# A minibinder against a maleylpyruvate isomerase N-terminal domain-containing protein

The binder covered a largely helical surface of its target, a maleylpyruvate isomerase N-terminal domain-containing protein from Hymenobacter siberiensis, where aromatic and aliphatic side chains lay among polar and charged ones. All structures and binding effects described here were computed, not measured.

Target sequence: MTFSFFACSCLSCRPPSPIITLPLFPELDRLLLELLPSLTPADWQRPTLAREWTVQDVAAHLLDGNLRTFSMLRDGHFGEAPADTSYAGIVAYLNRLNADWVRAARRLSPAALIELLAQSGCEYTAYLNTLDPWAPAAFAVAWAGESASLNWFHMACDYTEKWHRQQLNQHRCGPDRAADATGIFFSHLLRQ

Starting binder, 63 residues: SNEELYDELEEALDDFIENGVSPEDYFDKIDEIVEKYKKEGTVSENVLRVMKIFKIFRGLLLQ

Predicted structure:
Amino acid sequence: MTFSFFACSCLSCRPPSPIITLPLFPELDRLLLELLPSLTPADWQRPTLAREWTVQDVAAHLLDGNLRTFSMLRDGHFGEAPADTSYAGIVAYLNRLNADWVRAARRLSPAALIELLAQSGCEYTAYLNTLDPWAPAAFAVAWAGESASLNWFHMACDYTEKWHRQQLNQHRCGPDRAADATGIFFSHLLRQ
Amino acid sequence: SNEELYDELEEALDDFIENGVSPEDYFDKIDEIVEKYKKEGTVSENVLRVMKIFKIFRGLLLQ
Repeated sequence: MTFSFFACSCLSCRPPSPIITLPLFPELDRLLLELLPSLTPADWQRPTLAREWTVQDVAAHLLDGNLRTFSMLRDGHFGEAPADTSYAGIVAYLNRLNADWVRAARRLSPAALIELLAQSGCEYTAYLNTLDPWAPAAFAVAWAGESASLNWFHMACDYTEKWHRQQLNQHRCGPDRAADATGIFFSHLLRQ
Repeated sequence: SNEELYDELEEALDDFIENGVSPEDYFDKIDEIVEKYKKEGTVSENVLRVMKIFKIFRGLLLQ
């Protein structure tokens, strides 16, 4: 029993040190919810550096991320499966799902998006706080080449995506707010 | 050294955030920096894991 968390007893096979991102999600969410209500109607229609997506589309994608975490990780509901499970196949599949959601979500008003993001962001962080970072996640981050993933790795992937997506809107609409984000991201992901 | 690596990565992140460097150029710069320091043998396991995350995200962000 005492050796279950050391499945491999040699030092070269020790479990990797986690990159802890869980405490960072509340601040990231706060910045998002400060930015989005400040936007003018014209701001929401601005194209971003993600060529296919406007500011509104990026916000809708962030909502999808929260909802997909509830459906897939919490509830075990995956919907359609990818036909091609190679790295390229998974990326193409995810890009198609993202594009489909964003296109459908264009029916949502900015006000509805803000309301849903505020509630789902709070519930997303609350859900992640129920997870043990060292425990296996409900599914692997297969597109990272992992056959099984620990919760901390899944969280680190989610934080990295949310952070970068959010910067697309910050750059277009709120450049003066960007200055401190680099330090937080860098110190928690790279210098741990 | 790892500290030099971290300084270059932080500069690339600052360019993305503050100067609006395109996502493609940003990820190209990150890859260039990491490959430079991999040749020196100074890239920690933690940096390799983060680069794995960045590589995956590159495919998603550029769409």

Binder helix 1 lay against target W163, F185, F186 and L190, helix 2 reached target L49 and H164, and helix 3 ran past target F153, T160 and W143 toward N95. Each variant was built on the baseline, the best design so far, and compared with it. Edited positions always belong to the binder.

## 1. Positions 45 and 57

E to F at position 45, with F to Q at position 57, made predicted binding weaker. In helix 3, E45 had only grazed target P16, whereas F57 had rested against target E161 and H164. Losing that ring is a plausible cause, but the variant could not be placed reliably.

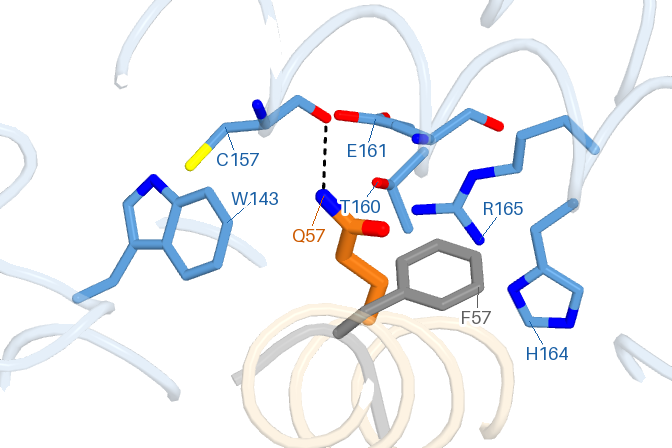
F to Q at position 57 near target E161 and H164, with the old side chain gray, the new one orange and target residues blue. Only one of the repeated predictions is pictured each time, with dashes for its possible hydrogen bonds; the text follows the consensus of the predictions, so the two can differ.

## 2. Positions 54 and 55

Predicted binding was weaker after F to Y at position 54 and K to D at position 55. F54 had nestled against target T160, H164 and F185, and the backbone of K55 had hydrogen-bonded to target Y87. A buried hydroxyl or the reversed charge may have been costly; no dependable pose emerged.

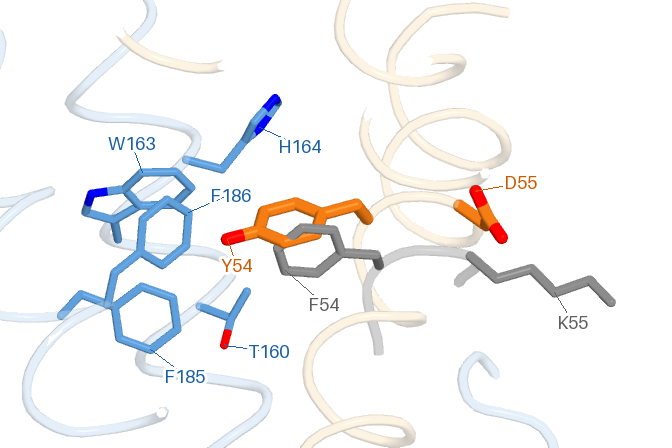
F to Y at position 54 and K to D at position 55, near target T160, H164 and F185.

## 3. Positions 13 and 59

L to M at position 13 and G to M at position 59 left predicted binding about the same. In helix 1, M13 kept target W163, F185 and F186 but lost T182. In helix 3, M59 traded a backbone hydrogen bond to target N95 for contact with V91. Gains and losses may have cancelled, and neither edit was kept.

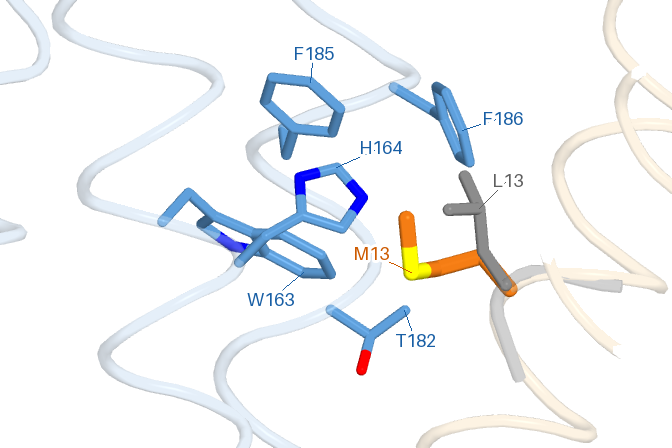
L to M at position 13, near target W163, F185 and F186.

## 4. Positions 9 and 18

With L to Y at position 9 and E to Y at position 18, predicted binding weakened. In helix 1, L9 had met target F186 and L190, while E18 had hardly reached the target. Tyrosine's hydroxyl may suit the nonpolar site at 9 poorly, though the new contacts were uncertain.

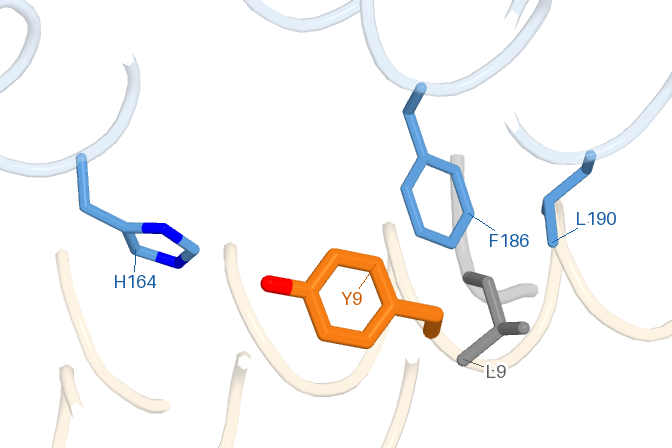
L to Y at position 9, near target F186 and L190.

## 5. Positions 56 and 63

I to Y at position 56 and Q to L at position 63 made little difference to predicted binding. Y56 kept isoleucine's contact with target W143 and added Y87, A144 and G145. However, the binder's last residue left target N95, and binder K55 lost its hydrogen bond to target Y87 as Y56 gained one. The baseline stayed.

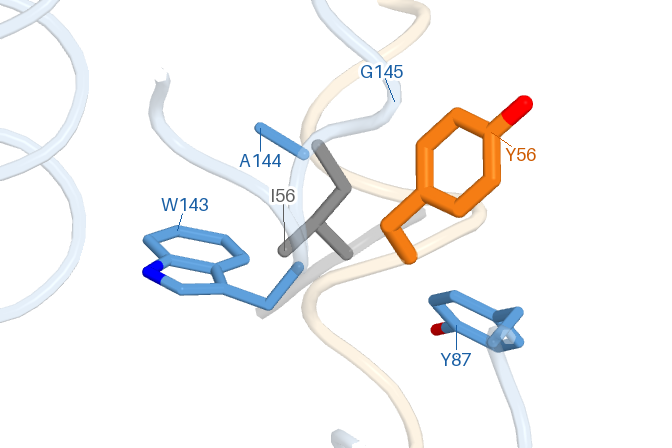
I to Y at position 56, near target Y87 and W143.

## 6. Positions 9 and 53

L to V at position 9 plus I to M at position 53 gave weaker predicted binding. I53, in helix 3, had fitted among target F153, A156, C157 and T160. Flexible methionine might fit less snugly, and valine might fall short of target F186, but no trustworthy pose tested either idea.

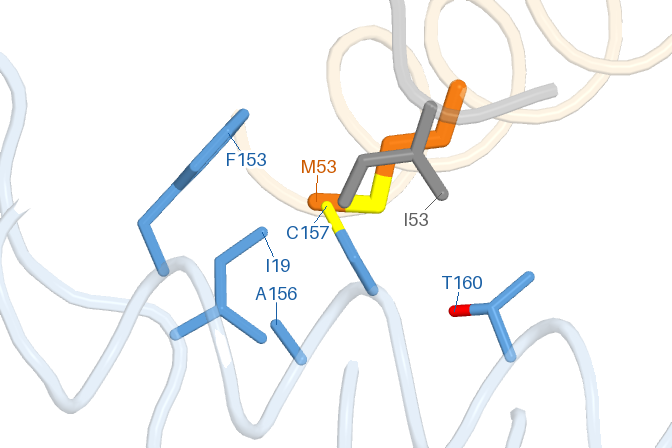
I to M at position 53, near target F153, A156 and T160.

## 7. Positions 6 and 56

After Y to F at position 6 and I to K at position 56, predicted binding was weaker. Phenylalanine lacks the hydroxyl that probably tied Y6, in helix 1, to the backbone of target L190. Lysine brought charge where isoleucine had touched target W143. Either could have mattered, and the variant's placement was unresolved.

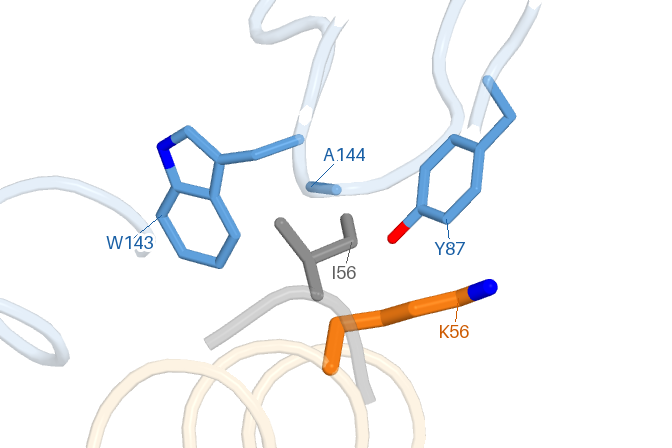
I to K at position 56, near target Y87 and W143.

## 8. Positions 16 and 52

F to L at position 16 and K to M at position 52 made predicted binding far weaker. F16, in helix 1, had leaned on target H164; K52, in helix 3, had hydrogen-bonded to the backbone of target A144. No reliable pose resulted, perhaps because both an aromatic face and a charged donor were gone.

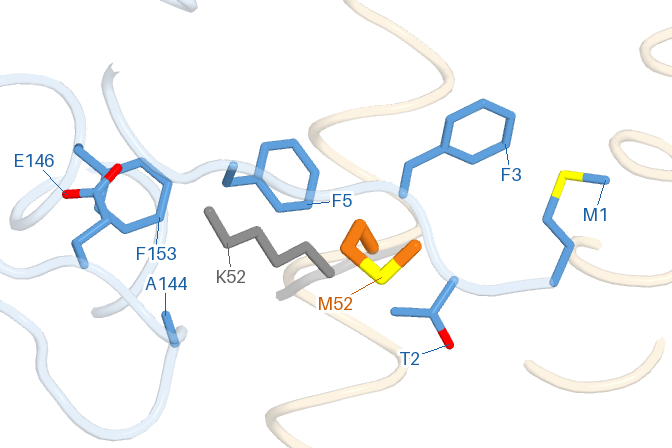
K to M at position 52, near target A144, E146 and F153.

## 9. Positions 23 and 53

Predicted binding weakened with P to A at position 23 and I to L at position 53. P23, in helix 2, had touched target L49. Leucine branches differently from isoleucine, so shape may matter beside target F153, but the paired edit and an uncertain pose left this open.

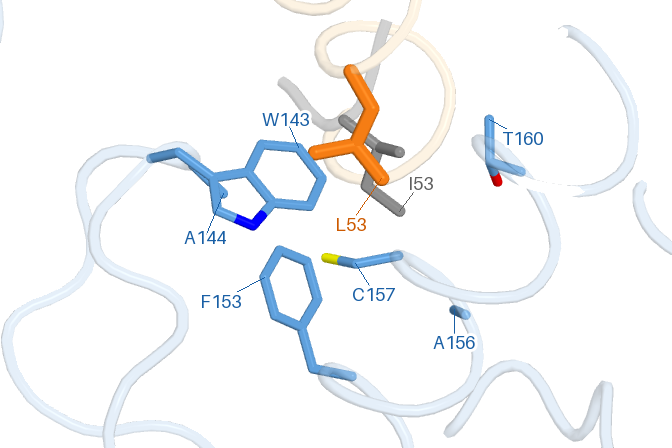
I to L at position 53, near target F153, C157 and T160.

## 10. Positions 6 and 61

Y to F at position 6, now with L to E at position 61, yielded weaker predicted binding. L61, late in helix 3, had lain against target R165. Glutamate could in principle pair with arginine, but no credible pose showed it. Loss of the Y6 hydroxyl was again a possible cause.

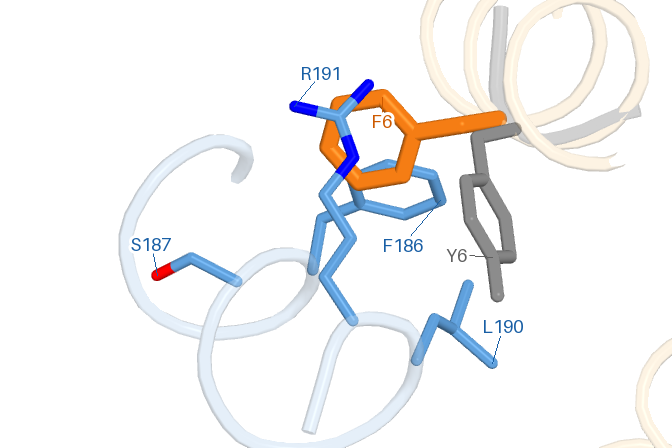
Y to F at position 6, with the variant laid onto the earlier pose, near target L190 and R191.

## 11. Positions 53 and 54

I to V at position 53 and F to K at position 54 weakened predicted binding. Both original residues had contacted target T160. Shrinking one and charging the other probably disrupted a shared hydrophobic patch, although the new complex could not be modelled with confidence.

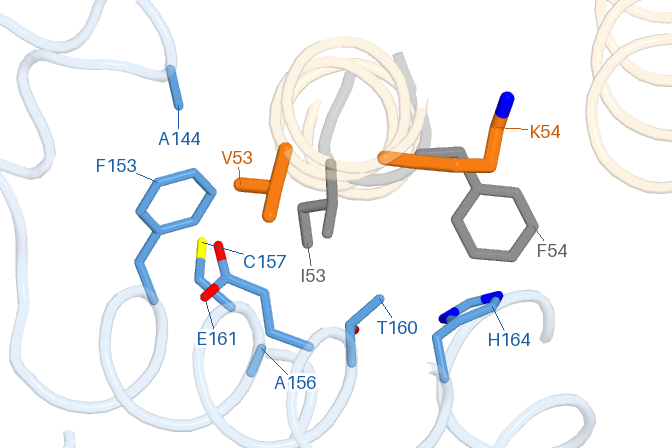
I to V at position 53 and F to K at position 54, near target F153, T160 and H164.

## 12. Positions 9 and 56

L to F at position 9 and I to G at position 56 made predicted binding stronger. The binder shifted: F9 met target W163 instead of F186 and L190, and G56 only brushed target Y87 and W143. Binder N2 and L5 picked up target L190 and F186, respectively. The gain may reflect this repositioning, and both edits entered the baseline.

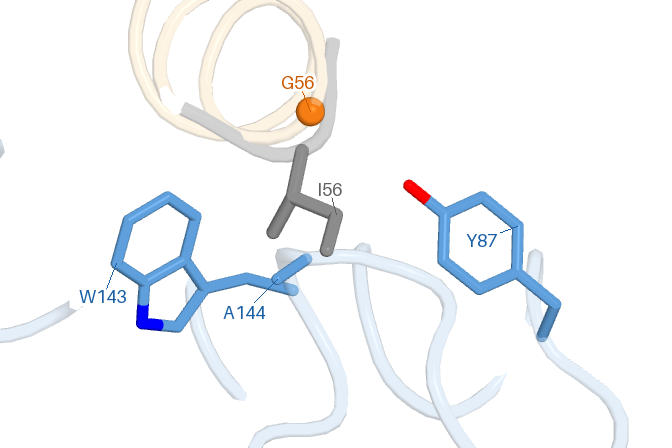
I to G at position 56, near target Y87 and W143.

## 13. Positions 50 and 57

With V to F at position 50 and F to R at position 57, predicted binding was weaker. In helix 3, F50 kept target F185 and L189 but lost I19. R57 formed a salt bridge with target E161, yet binder Y6 and E10 lost hydrogen bonds to the target. The new charge pair apparently did not compensate.

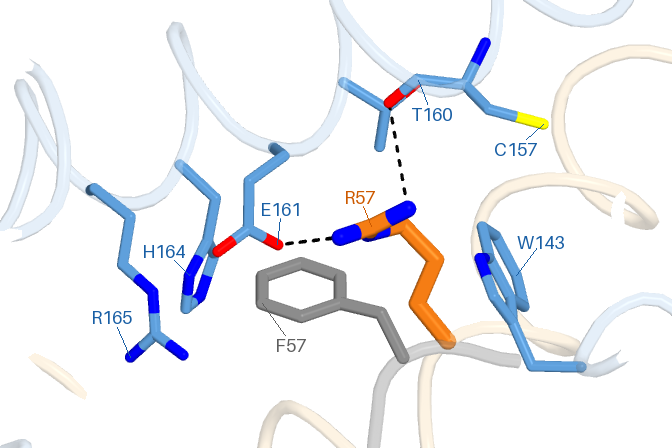
F to R at position 57, near target W143 and E161.

## 14. Positions 9 and 20

F to L at position 9 and G to L at position 20 gave far stronger predicted binding. The pose moved again, returning L9 to target F186 and binder Y6 to target L190, while binder L13 and F16 gained target W163. L20, in a loop, made no lasting target contact, so any contribution was presumably indirect. Both edits were kept, alongside G56.

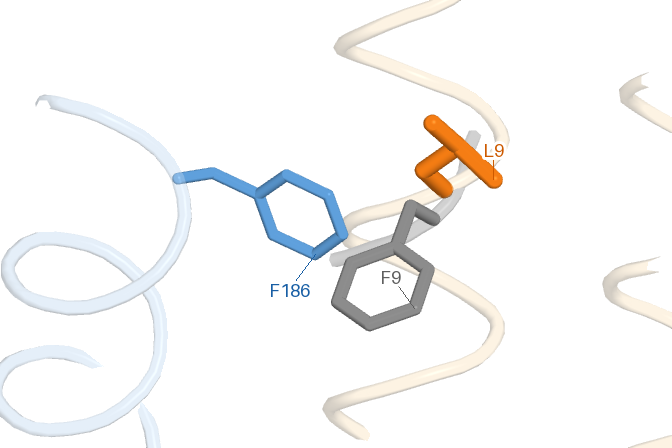
F to L at position 9, with the old binder laid onto the new pose, near target F186.

## 15. Positions 49 and 57

Predicted binding became far weaker after R to A at position 49 and F to A at position 57. R49, in helix 3, had hydrogen-bonded to the backbone of target S17 and pressed against I19 and W152; alanine scarcely reached the surface. A57 kept target W143 but lost E161 and H164. Both truncations probably contributed.

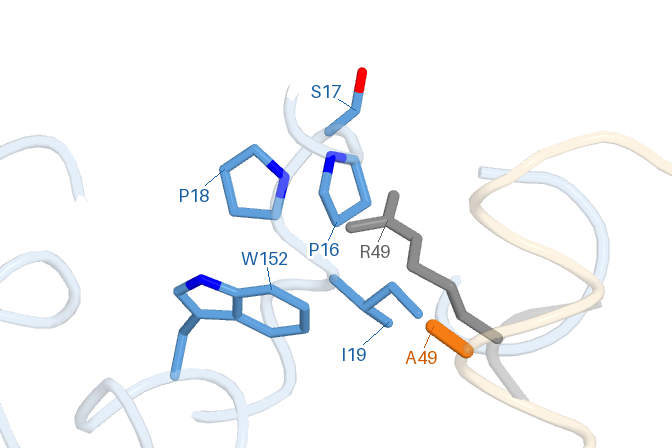
R to A at position 49, near target S17, I19 and W152.

## 16. Positions 23 and 59

P to L at position 23 and G to K at position 59 strengthened predicted binding. L23 kept target L49 and added A50. K59 retained the backbone hydrogen bond to target N95 and lay against Y87 and V91, plausibly through its hydrocarbon stem. Elsewhere, binder E3 gained a salt bridge with target R191. The pair was carried forward.

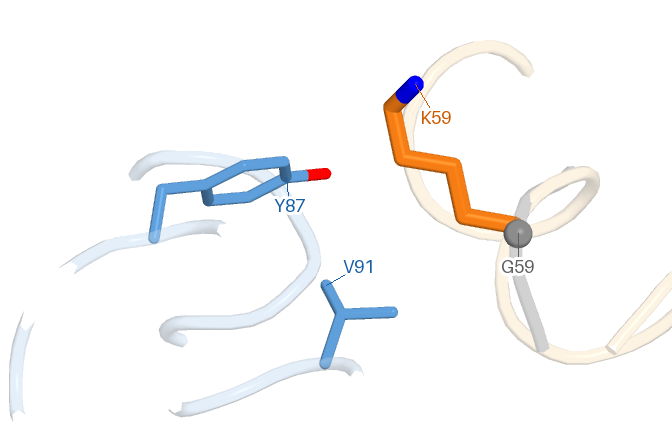
G to K at position 59, near target Y87 and V91.

## 17. Positions 21 and 59

V to L at position 21 with K to I at position 59 left predicted binding far weaker. Loop position 21 still only skimmed target L49. I59 kept target Y87 and V91 but lost the N95 hydrogen bond, and binder L61 left target R165. Variant 3 had lost that bond without a net penalty, so it is an incomplete explanation.

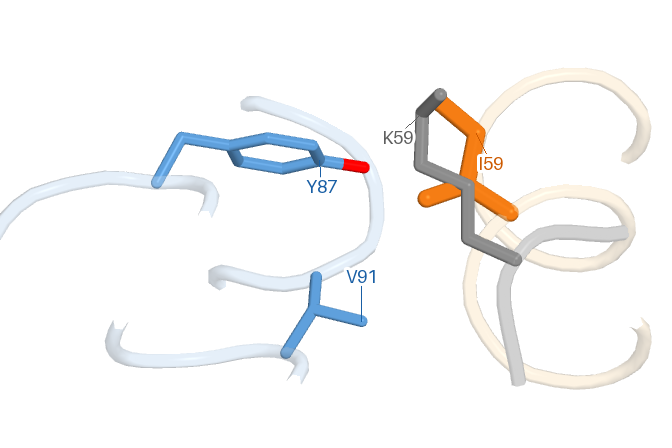
K to I at position 59, near target Y87 and V91.

## 18. Positions 56 and 59

Following G to K at position 56 and K to A at position 59, predicted binding was far weaker. K56 engaged target Y87, W143 and A144, while A59 retained only target V91. Binder E3, E10 and L13 lost contacts with target R191, S187 and F185, respectively, suggesting that local gains came at the expense of helix 1.

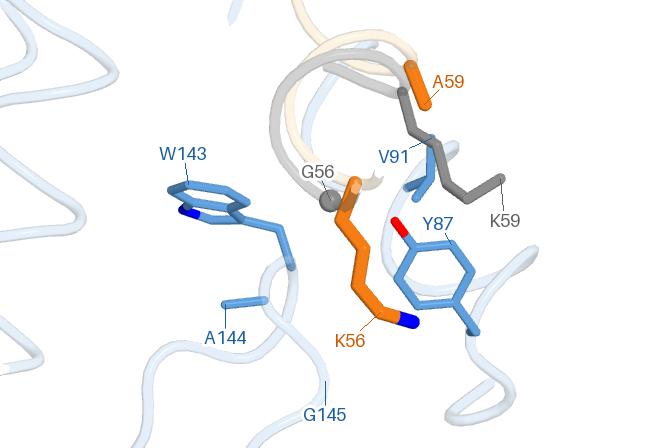
G to K at position 56 and K to A at position 59, near target Y87, V91 and W143.

## What the target wants from a binder

Variant 16 was the best overall, with far stronger predicted binding than the start and a confidently modelled interface. It carried G to L at position 20, P to L at position 23, I to G at position 56 and G to K at position 59.

Final binder: SNEELYDELEEALDDFIENLVSLEDYFDKIDEIVEKYKKEGTVSENVLRVMKIFKGFRKLLLQ

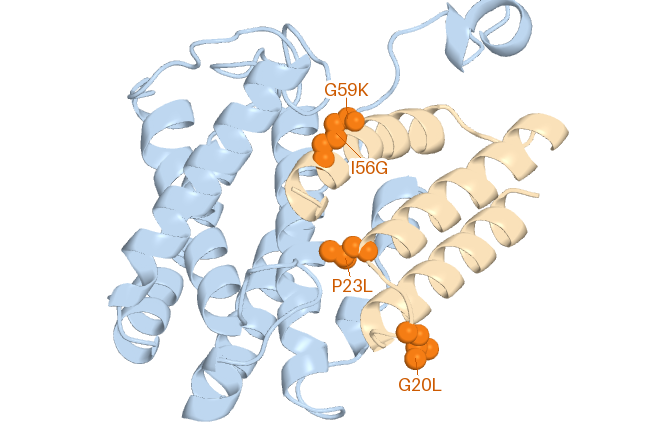
The final complex, with the target pale blue, the binder pale orange and side chains that differ from the start as orange spheres.

Because edits came in pairs, single-position preferences remain inferences. In helix 1, the predictions favored leucine at 9 against target F186, hydrophobic residues at 13 and 16 against target W163, and tyrosine at 6 bonded to target L190. In helix 3, they favored isoleucine at 53 and phenylalanines at 54 and 57 around target T160, flanked by long basic side chains at 49, 52 and 59. The best design combined these with glycine at 56 and leucines at 20 and 23.

The predictions disfavored variants that reshaped binder I53, replaced F16, F54 or F57, removed the Y6 hydroxyl, put lysine at 56, or exchanged R49, K52 or K59 for nonpolar residues.